# Designing a minibinder against a Tenebrionidae DUF3421 protein

The target is a DUF3421 domain-containing protein from Tenebrionidae.

Target sequence: MRQAVLYFWMISACFGAGSDYYYWREFTGVVPPDALPGGKDADGRRTYIGEAYVHNHGIYVVQIYPGVKEVEVPAYGPKSASFNIKILCTEDPESFFWIKTSAKTYEKDIEGLEPVTAGYDGVGNSGVVNVGRIFYQGEVLVGDVTPYASRKGNVQLWFPFRKMERAVNFYELLVVYVPNGIEPRMGII

Starting binder: DDEEKDSWYELGMAIYAPELLDDPKIFEKLKKFVKEHPASAERIKEYINDPEELKKFEKILKLLA

Here is the predicted structure of the unmutated complex.
């Protein structure tokens, strides 16, 4: 666990200028005031963006429900975690954007943009995961976007829903620090 | 063009988020797209492997016709 946290910091240090705009805080059940909103539950209540460690797998994107410590984790089938959970925070929420993308067009759609780096899929040393969201059956759900070299042209969003793991091919991607003059296809959720 | 690409992504997202079609601006935009670019709209099927998602997409195309 501490080794994975150190590894994550070292990876983040190699990423673009946008990595200075966000940080991951320990989540103990209380959503801090600097948490970046991610989605919505079935009643329209705001949810947040987390990441959770799964032993022998990696660190994956999770939906954070305020006051709920246990999370579902999309990690090669649905998993759960109740500790070692972090929540995505920023002091500059206006620097974050959701953009339209698809599994086939991901690489082209992110040209000149900086996807938020969330975790790392350690299975087969697959790579860094990004953050995506989708409106699905009355909720806005966040999950793993998997831009691995082995998945070029097929970068899907993976998320847990009712104890099943789902993948979708059209979704919104979280990006940070969009330079002036770039006109990304902004999300509509 | 940029509007065509934008509409293509929104039409694909409507498979999972049919509530998008409740917005009259989005509905008219996608109706125009399907009418003007039917081949591009049809190509979304290349991204659909789930038979239930294909049924939803066919229903959406009918609604936009």
């Amino acid at each position: 666990m501490r080794q994975a946290v150190l590894y994550f910091w070292m990876i983040s240090a190699c990423f673009g200028a946008g990595s200075d705009y966000y940080y991951w805080r320990e989540f103990t059940g209380v959503v801090p005031p600097d948490a970046l909103p991610g989605g919505k539950d079935a009643d329209g209540r705001r949810t947040y963006i987390g990441e959770a460690y799964v032993h022998n797998h990696g660190i994956y994107v999770v939906q954070i429900y305020p006051g709920v410590k246990e999370v579902e984790v999309p990690a090669y089938g649905p998993k759960s975690a109740s500790f070692n959970i972090k929540i995505l925070c920023t002091e500059d929420p206006e620097s974050f954007f959701w953009i339209k993308t698809s599994a086939k067009t991901y690489e082209k759609d992110i040209e000149g943009l900086e996807p938020v780096t969330a975790g790392y899929d350690g299975v087969g040393n697959s790579g860094v995961v990004n953050v995506g969201r989708i409106f699905y059956q009355g909720e806005v759900l966040v999950g793993d976007v998997t831009p691995y070299a082995s998945r070029k042209g097929n970068v899907q969003l993976w998320f847990p829903f009712r104890k099943m793991e789902r993948a979708v091919n059209f979704y919104e991607l979280l990006v940070v620090y969009v330079p002036n003059g770039i006109e990304p296809r902004m999300g509509i959720i | 063009d940029d509007e065509e690409k934008d509409s293509w992504y929104e039409l694909g997202m409507a498979i999972y988020a049919p509530e998008l079609l409740d917005d009259p601006k989005i509905f008219e935009k996608l109706k125009k797209f399907v009418k003007e670019h039917p081949a591009s709209a049809e190509r979304i099927k290349e991204y659909i492997n789930d038979p239930e998602e294909l049924k939803k997409f066919e229903k959406i195309l009918k609604l936009l016709a």

Every structure and outcome here is a computed prediction, and none has been measured in an assay.

## Helix 1 and the target's K100 and F170

Trial 1. How does D6E+E53M stack up against the starting design on predicted binding?

Result: Far behind it. In the starting binder, D6 on helix 1 forms a salt bridge with the target's K100, and E53 on helix 5 forms one with R166. (Residues numbered 100 or higher always belong to the target.) Glutamate keeps the charge at position 6 but lengthens its reach, while methionine removes the charge at 53. The variant cannot be placed reliably, and either edit could be responsible. The starting binder remains the working design.

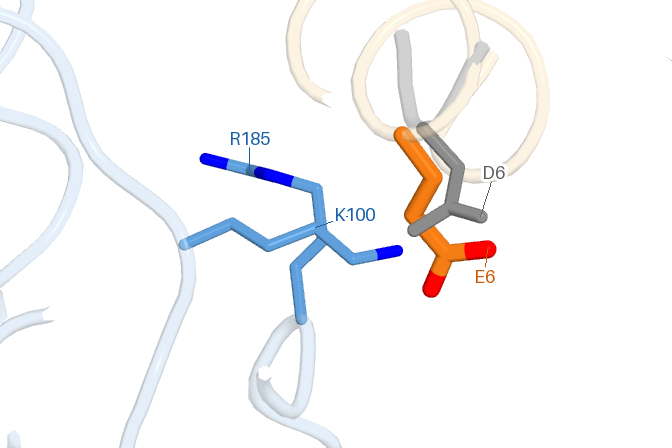
D6E overlaid on the earlier pose, with the old side chain in gray, the new one in orange and the target's K100 and R185 in blue. Each close-up shows one of several predicted models, with close polar atoms joined by dashes; the description keeps to bonds found in a majority of the models.

Trial 2. Would D6Y hurt how this binder sticks to the target?

Result: Yes, it is predicted to hurt badly. Tyrosine replaces a small acid with a large neutral ring that cannot form the salt bridge to K100, and no dependable binding mode emerges. Lost charge, added bulk or both may be the cause. D6 stays.

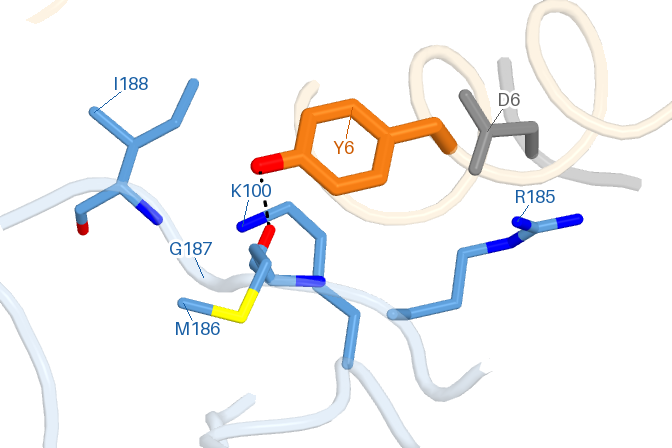
D6Y near the target's K100, R185 and I188.

Trial 3. Does G12F retain, exceed or fall short of the working design's predicted binding?

Result: It falls far short. G12, on helix 1, only grazes the target's F170, and with phenylalanine there the complex has no trustworthy arrangement. Glycine's lack of a side chain probably leaves room for the target's ring, so a light contact need not mean space to fill. G12 stays.

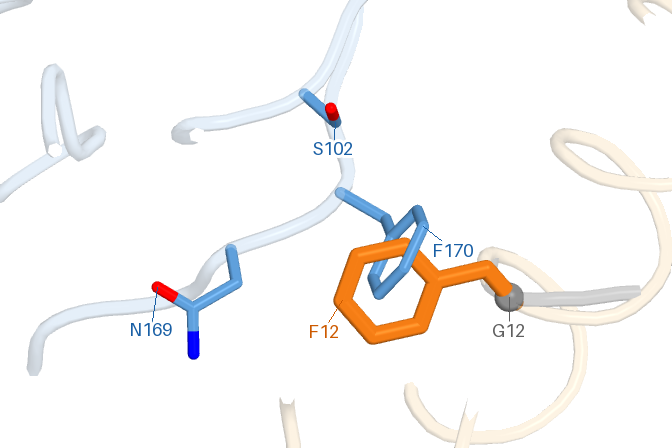
G12F overlaid on the earlier pose, near the target's S102, N169 and F170.

Trial 4. Quick check on W8F+N49D: gain, loss or wash?

Result: A predicted gain. W8 on helix 1 rests against F170, whereas the smaller F8 only brushes it. Loop position 49 has no lasting target contact before or after. Elsewhere, the binder's Y9 now lies against D109 and F170, and M13 reaches I134, while E10 loses I188 and its contact and salt bridge with K100. A smaller ring may let the helix settle differently, though neither edit is tested alone. Both enter the working design.

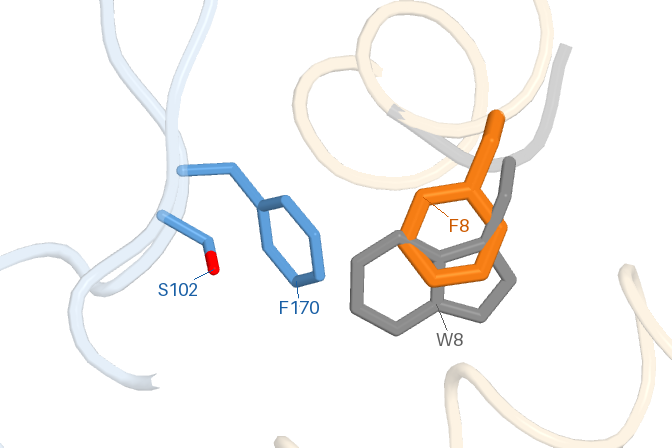
W8F beside the target's S102 and F170.

## Along helix 1 and toward the target's F135

Trial 5. Would A17S count as an affinity-maturing change?

Result: Yes, predicted affinity rises. A17, in the loop after helix 1, sits against the target's F135. Serine keeps that contact and adds a hydrogen bond to the F135 backbone. A hydroxyl takes little room, so it plausibly satisfies a backbone group without disturbing the fit. S17 is carried forward.

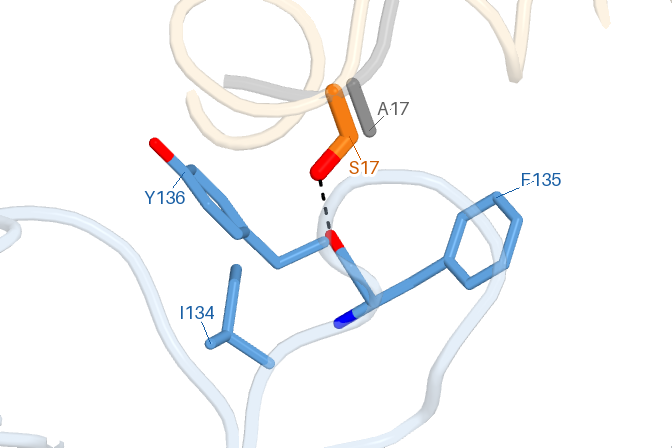
A17S beside the target's I134, F135 and Y136.

Trial 6. True or false: is the D6E variant predicted to bind less tightly than the working design?

Result: True, much less tightly. D6 lies against K100 and pairs with its charge. With E6, the binder docks differently, and this residue ends up against F135 and Y136, hydrogen bonding to the backbone of Q137 and G138. The edit stands alone this time and preserves the charge, which suggests that aspartate's short reach matters. D6 stays.

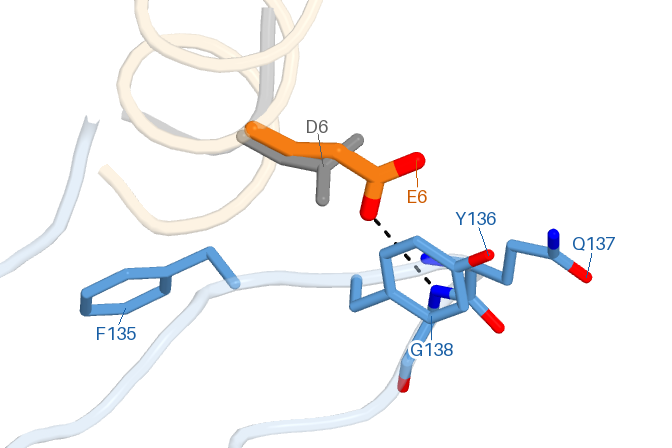
D6E with the old binder overlaid on the new pose, near the target's F135, Y136, Q137 and G138.

Trial 7. How does D2Y+Y16M compare with the working design on predicted binding?

Result: Behind it. Y16, at the end of helix 1, nestles among the target's Y136, V168, N169 and F170 and hydrogen bonds to the N169 backbone. Methionine keeps only V168. The binder's M13 also loses I134, and E19 loses its hydrogen bond to the G138 backbone. Position 2 gives up just a faint touch on M186, so losing tyrosine's broad, hydrogen-bonding side chain at 16 is the likelier cause. Neither edit is kept.

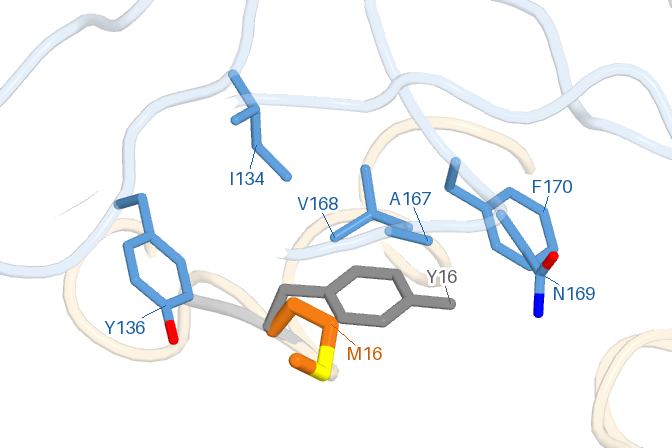
Y16M among the target's Y136, V168, N169 and F170.

## The edges of the interface

Trial 8. Would K5R weaken the binder's hold on the target?

Result: Yes, it is predicted to weaken it severely. In the working design, K5 on helix 1 forms a salt bridge with the target's D109. Arginine is also positive and could in principle do the same, yet the variant finds no reliable placement. The contacts do not explain why. The working design keeps K5.

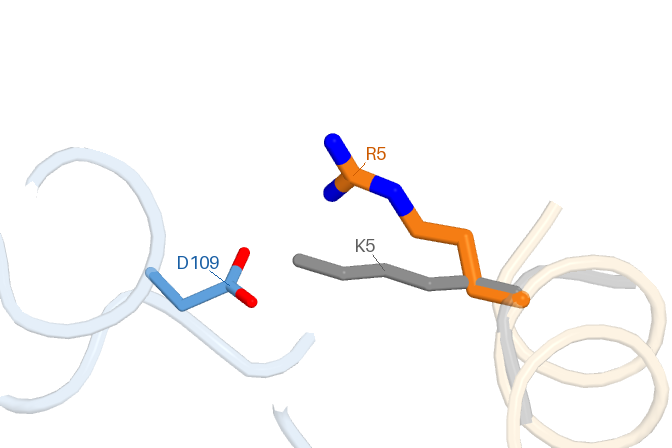
K5R overlaid on the earlier pose, near the target's D109.

Trial 9. Does E19K+E28A match, exceed or fall short of the working design's predicted binding?

Result: It roughly matches it. E19 on helix 2 leans on F135 and hydrogen bonds to the backbone of Q137 and G138, and lysine keeps none of this. Position 28 on helix 3 has no persistent target contact either way. The binder's S17 loses its hydrogen bond to F135, while Y16 gains I134. The contacts at this edge may be dispensable, or the gain may offset them. The working design is unchanged.

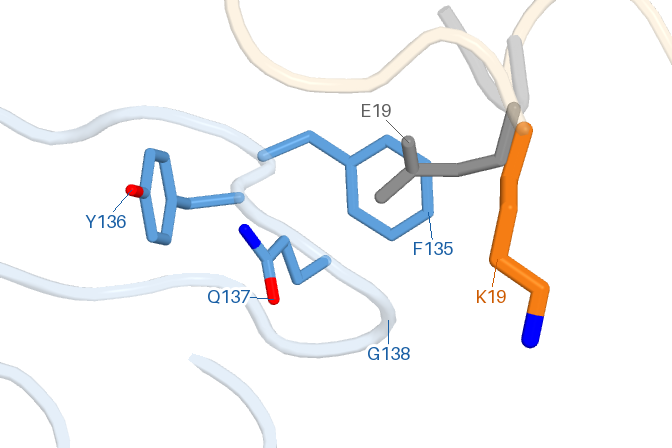
E19K near the target's F135, Y136, Q137 and G138.

Trial 10. Is S7A+E53S a gain, a loss or a wash?

Result: A gain, as modelled. Position 7 on helix 1 makes no lasting target contact, and E53 by now only skims N169, a touch that serine drops. The new contacts appear elsewhere on the binder: Y16 meets I134, E46 forms a salt bridge with K104, and D49 hydrogen bonds to N169. Alanine favors helices, and a shorter residue at 53 may give its neighbors room, but the two effects cannot be separated. Both edits are carried forward.

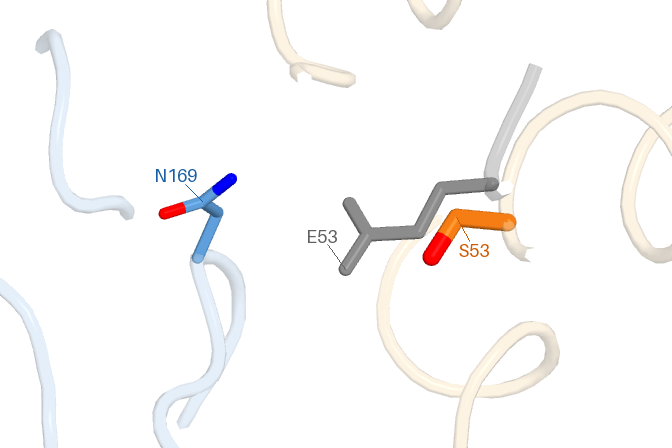
E53S near the target's N169.

Trial 11. Would F8N+D49E mature the binder's affinity?

Result: No, predicted affinity erodes sharply, and the binder's position becomes uncertain. Asparagine puts a small polar group where F8 lightly meets the target's F170, and glutamate lengthens the loop residue that hydrogen bonds to N169. Either could upset the fit, and asparagine is also a poor helix former. Both edits are dropped.

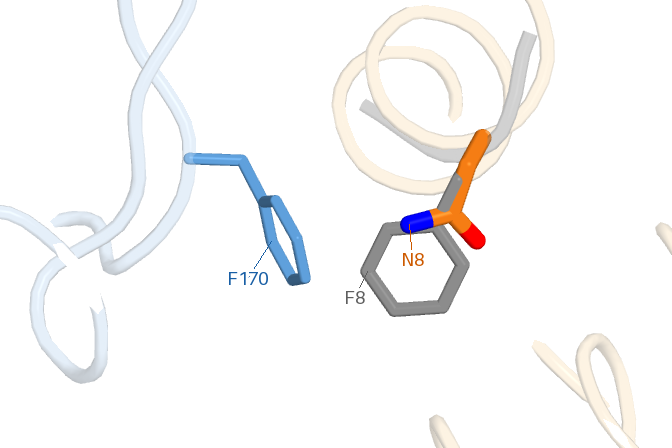
F8N overlaid on the earlier pose, near the target's F170.

## The face around the target's F170 and Y171

Trial 12. True or false: is K5N+M13D+Y16F+I44L predicted to loosen binding?

Result: True, and by a wide margin. In the working design, K5 pairs with D109, M13 lies against K100, F170 and Y171, and Y16 meets I134, V168 and F170 while hydrogen bonding to the N169 backbone. The variant docks differently, and none of these positions holds a target contact. Position 44 on helix 4 moves from F170 to Y177. Placing aspartate's charge against aromatic rings is a plausible culprit, but no edit is isolated and none is kept.

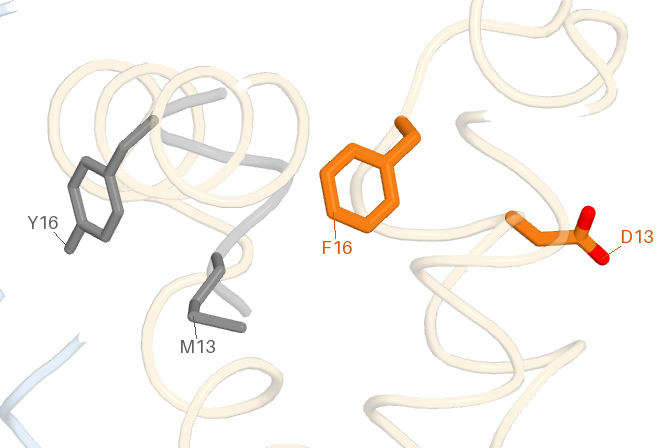
Y16F and M13D with the old binder overlaid on the new pose, with no target residue near enough to draw.

Trial 13. Where does D6W+Y9E+L20Q+I44L stand against the working design on predicted binding?

Result: Far behind, with no credible docked arrangement. D6W removes the acid that pairs with K100. Y9E removes a helix 1 ring that spans K100, T101, S102, D109 and F170 and hydrogen bonds to T105 and D109, and it brings a negative charge near D109. L20Q makes the helix 2 contact with F135 polar, and I44L reshapes a contact with F170. Earlier trials make position 6 a suspect, though the others may contribute. All are discarded.

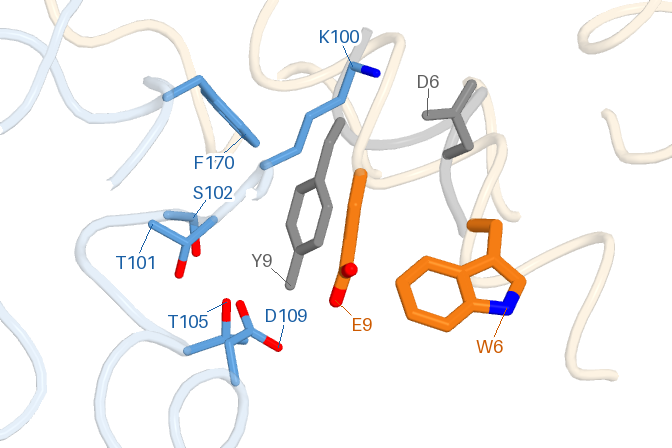
Y9E and D6W overlaid on the earlier pose, near the target's K100, T105, D109 and F170.

Trial 14. Would Y9W+I44V hurt binding?

Result: Yes, it is predicted to hurt. Tryptophan keeps K100 and T101, reaches Y171 and E172, and hydrogen bonds to the backbone of T101 and Y171. It gives up tyrosine's contacts with S102, D109 and F170 and its hydrogen bonds to T105 and D109. V44 still meets F170.

Elsewhere on the binder, F8 closes in on F170 and E46 gains a backbone hydrogen bond with K104, but K5 loses its salt bridge to D109, and M13 loses K100 and Y171. The larger ring may displace its neighbors without fully making up for them. Neither edit is kept.

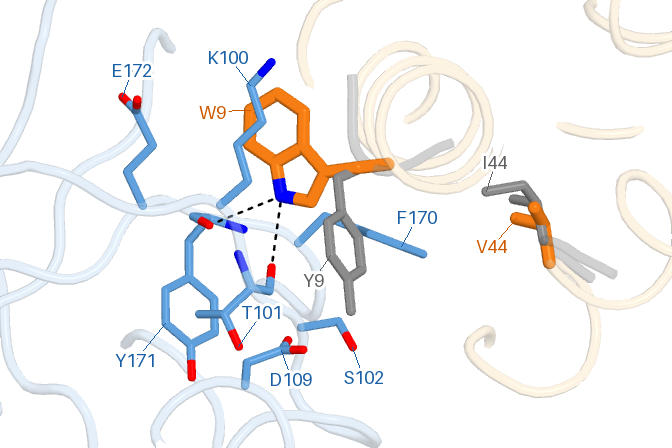
Y9W and I44V with the target's K100, T101, F170, Y171 and E172.

Trial 15. Does Y9W+E46D retain, exceed or fall short of the working design's predicted binding?

Result: It falls short. W9 again trades tyrosine's hydrogen bonds for ones to the T101 and Y171 backbone, and lies against K100, Y171 and E172. On helix 4, the shorter D46 only brushes K104, losing the salt bridge. F8 again moves closer to F170, but M13 loses K100 and Y171, and D6 sits less snugly against K100. Both the tryptophan trade and the lost bridge could contribute. The working design stands.

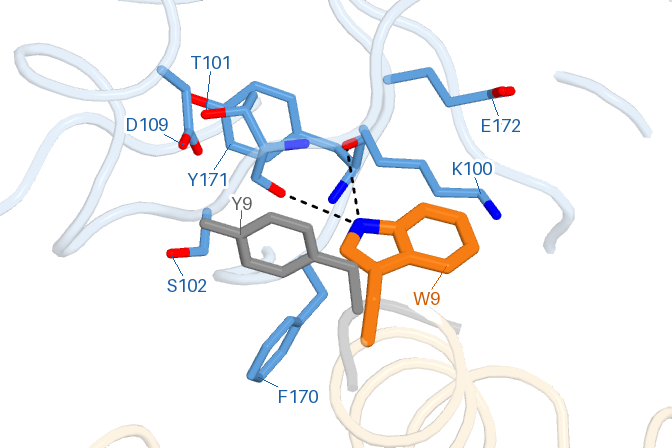
Y9W with the target's K100, T101, Y171 and E172.

Trial 16. What about K5R+Y9W+E46D+S53E: gain, loss or wash?

Result: A predicted gain. R5 keeps the salt bridge to D109 and also lies against the target's R185, despite their like charges, as arginines can do by stacking their flat ends. W9 makes the same backbone hydrogen bonds as before but now covers F170 and I188 as well as K100, T101, Y171 and E172. D46 loses the K104 salt bridge, and E53 only grazes A167. The binder's F8 tightens against F170 and Y47 against N169, while M13 loses K100 and Y171, and E19 loses its hydrogen bond to Q137.

This variant differs from trial 15 only by K5R and S53E, so one or both reverse the outcome. Because K5R alone fares poorly in trial 8, the benefit appears to depend on the combination, perhaps on R5 and W9 fitting together. All four edits enter the working design.

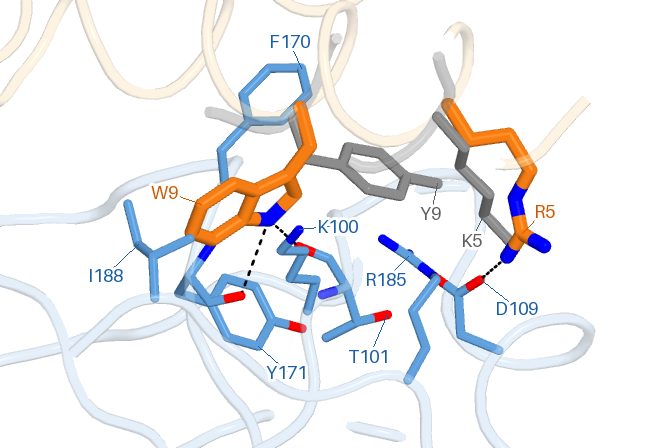
Y9W and K5R with the target's D109, F170, Y171, R185 and I188.

Trial 17. Would R5S+F8Y be an affinity-maturing change?

Result: No, predicted affinity drops steeply. Serine loses the salt bridge to D109 and the side-chain contact with R185, making only a backbone hydrogen bond with the latter. Y8 rests on F170 much as F8 does, and the binder's E53 gains a salt bridge with R166. The loss at position 5 is the more visible explanation, though the added hydroxyl at 8 cannot be ruled out. Neither edit is kept.

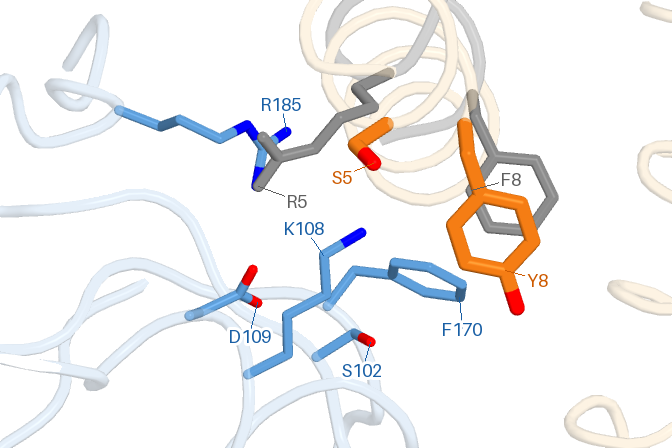
R5S and F8Y with the target's D109, F170 and R185.

## What this target wants from a binder

The best design comes from trial 16 and is predicted to bind far better than the starting one. It carries K5R+S7A+W8F+Y9W+A17S+E46D+N49D, with position 53 back at its original glutamate.

Final binder: DDEERDAFWELGMAIYSPELLDDPKIFEKLKKFVKEHPASAERIKDYIDDPEELKKFEKILKLLA

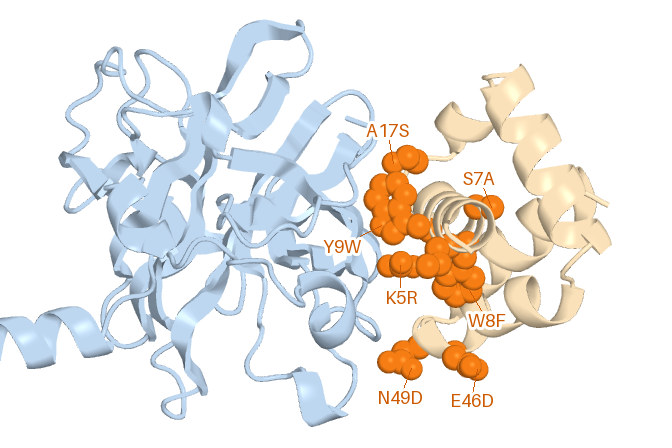
The whole final complex, with the target in pale blue, the binder in pale orange and the side chains that differ from the start as orange spheres.

The predictions favor an aromatic and hydrophobic cradle around the target's F170, built from the binder's F8, W9, M13, Y16, I44 and Y47, with glycine at 12 apparently leaving room. Hydrogen bonds to the target's backbone seem to hold that fit in place: W9 to T101 and Y171, Y16 and Y47 to N169, and the small, polar S17 to F135.

On helix 1, they favor a short acid at 6, which pairs with K100 and R185 in the final design, and a long positive side chain at 5 facing D109. Arginine at 5 and tryptophan at 9 come out ahead only in the variant that combines them, alongside D46 and E53. Positions 19 and 28 appear more forgiving.

The predictions argue against anything larger than aspartate at 6 and against a bulky ring at 12. With less certainty, since these edits come in groups, they also disfavor small polar or acidic residues at 8, 9 and 13, replacing Y16, and removing the positive charge at 5.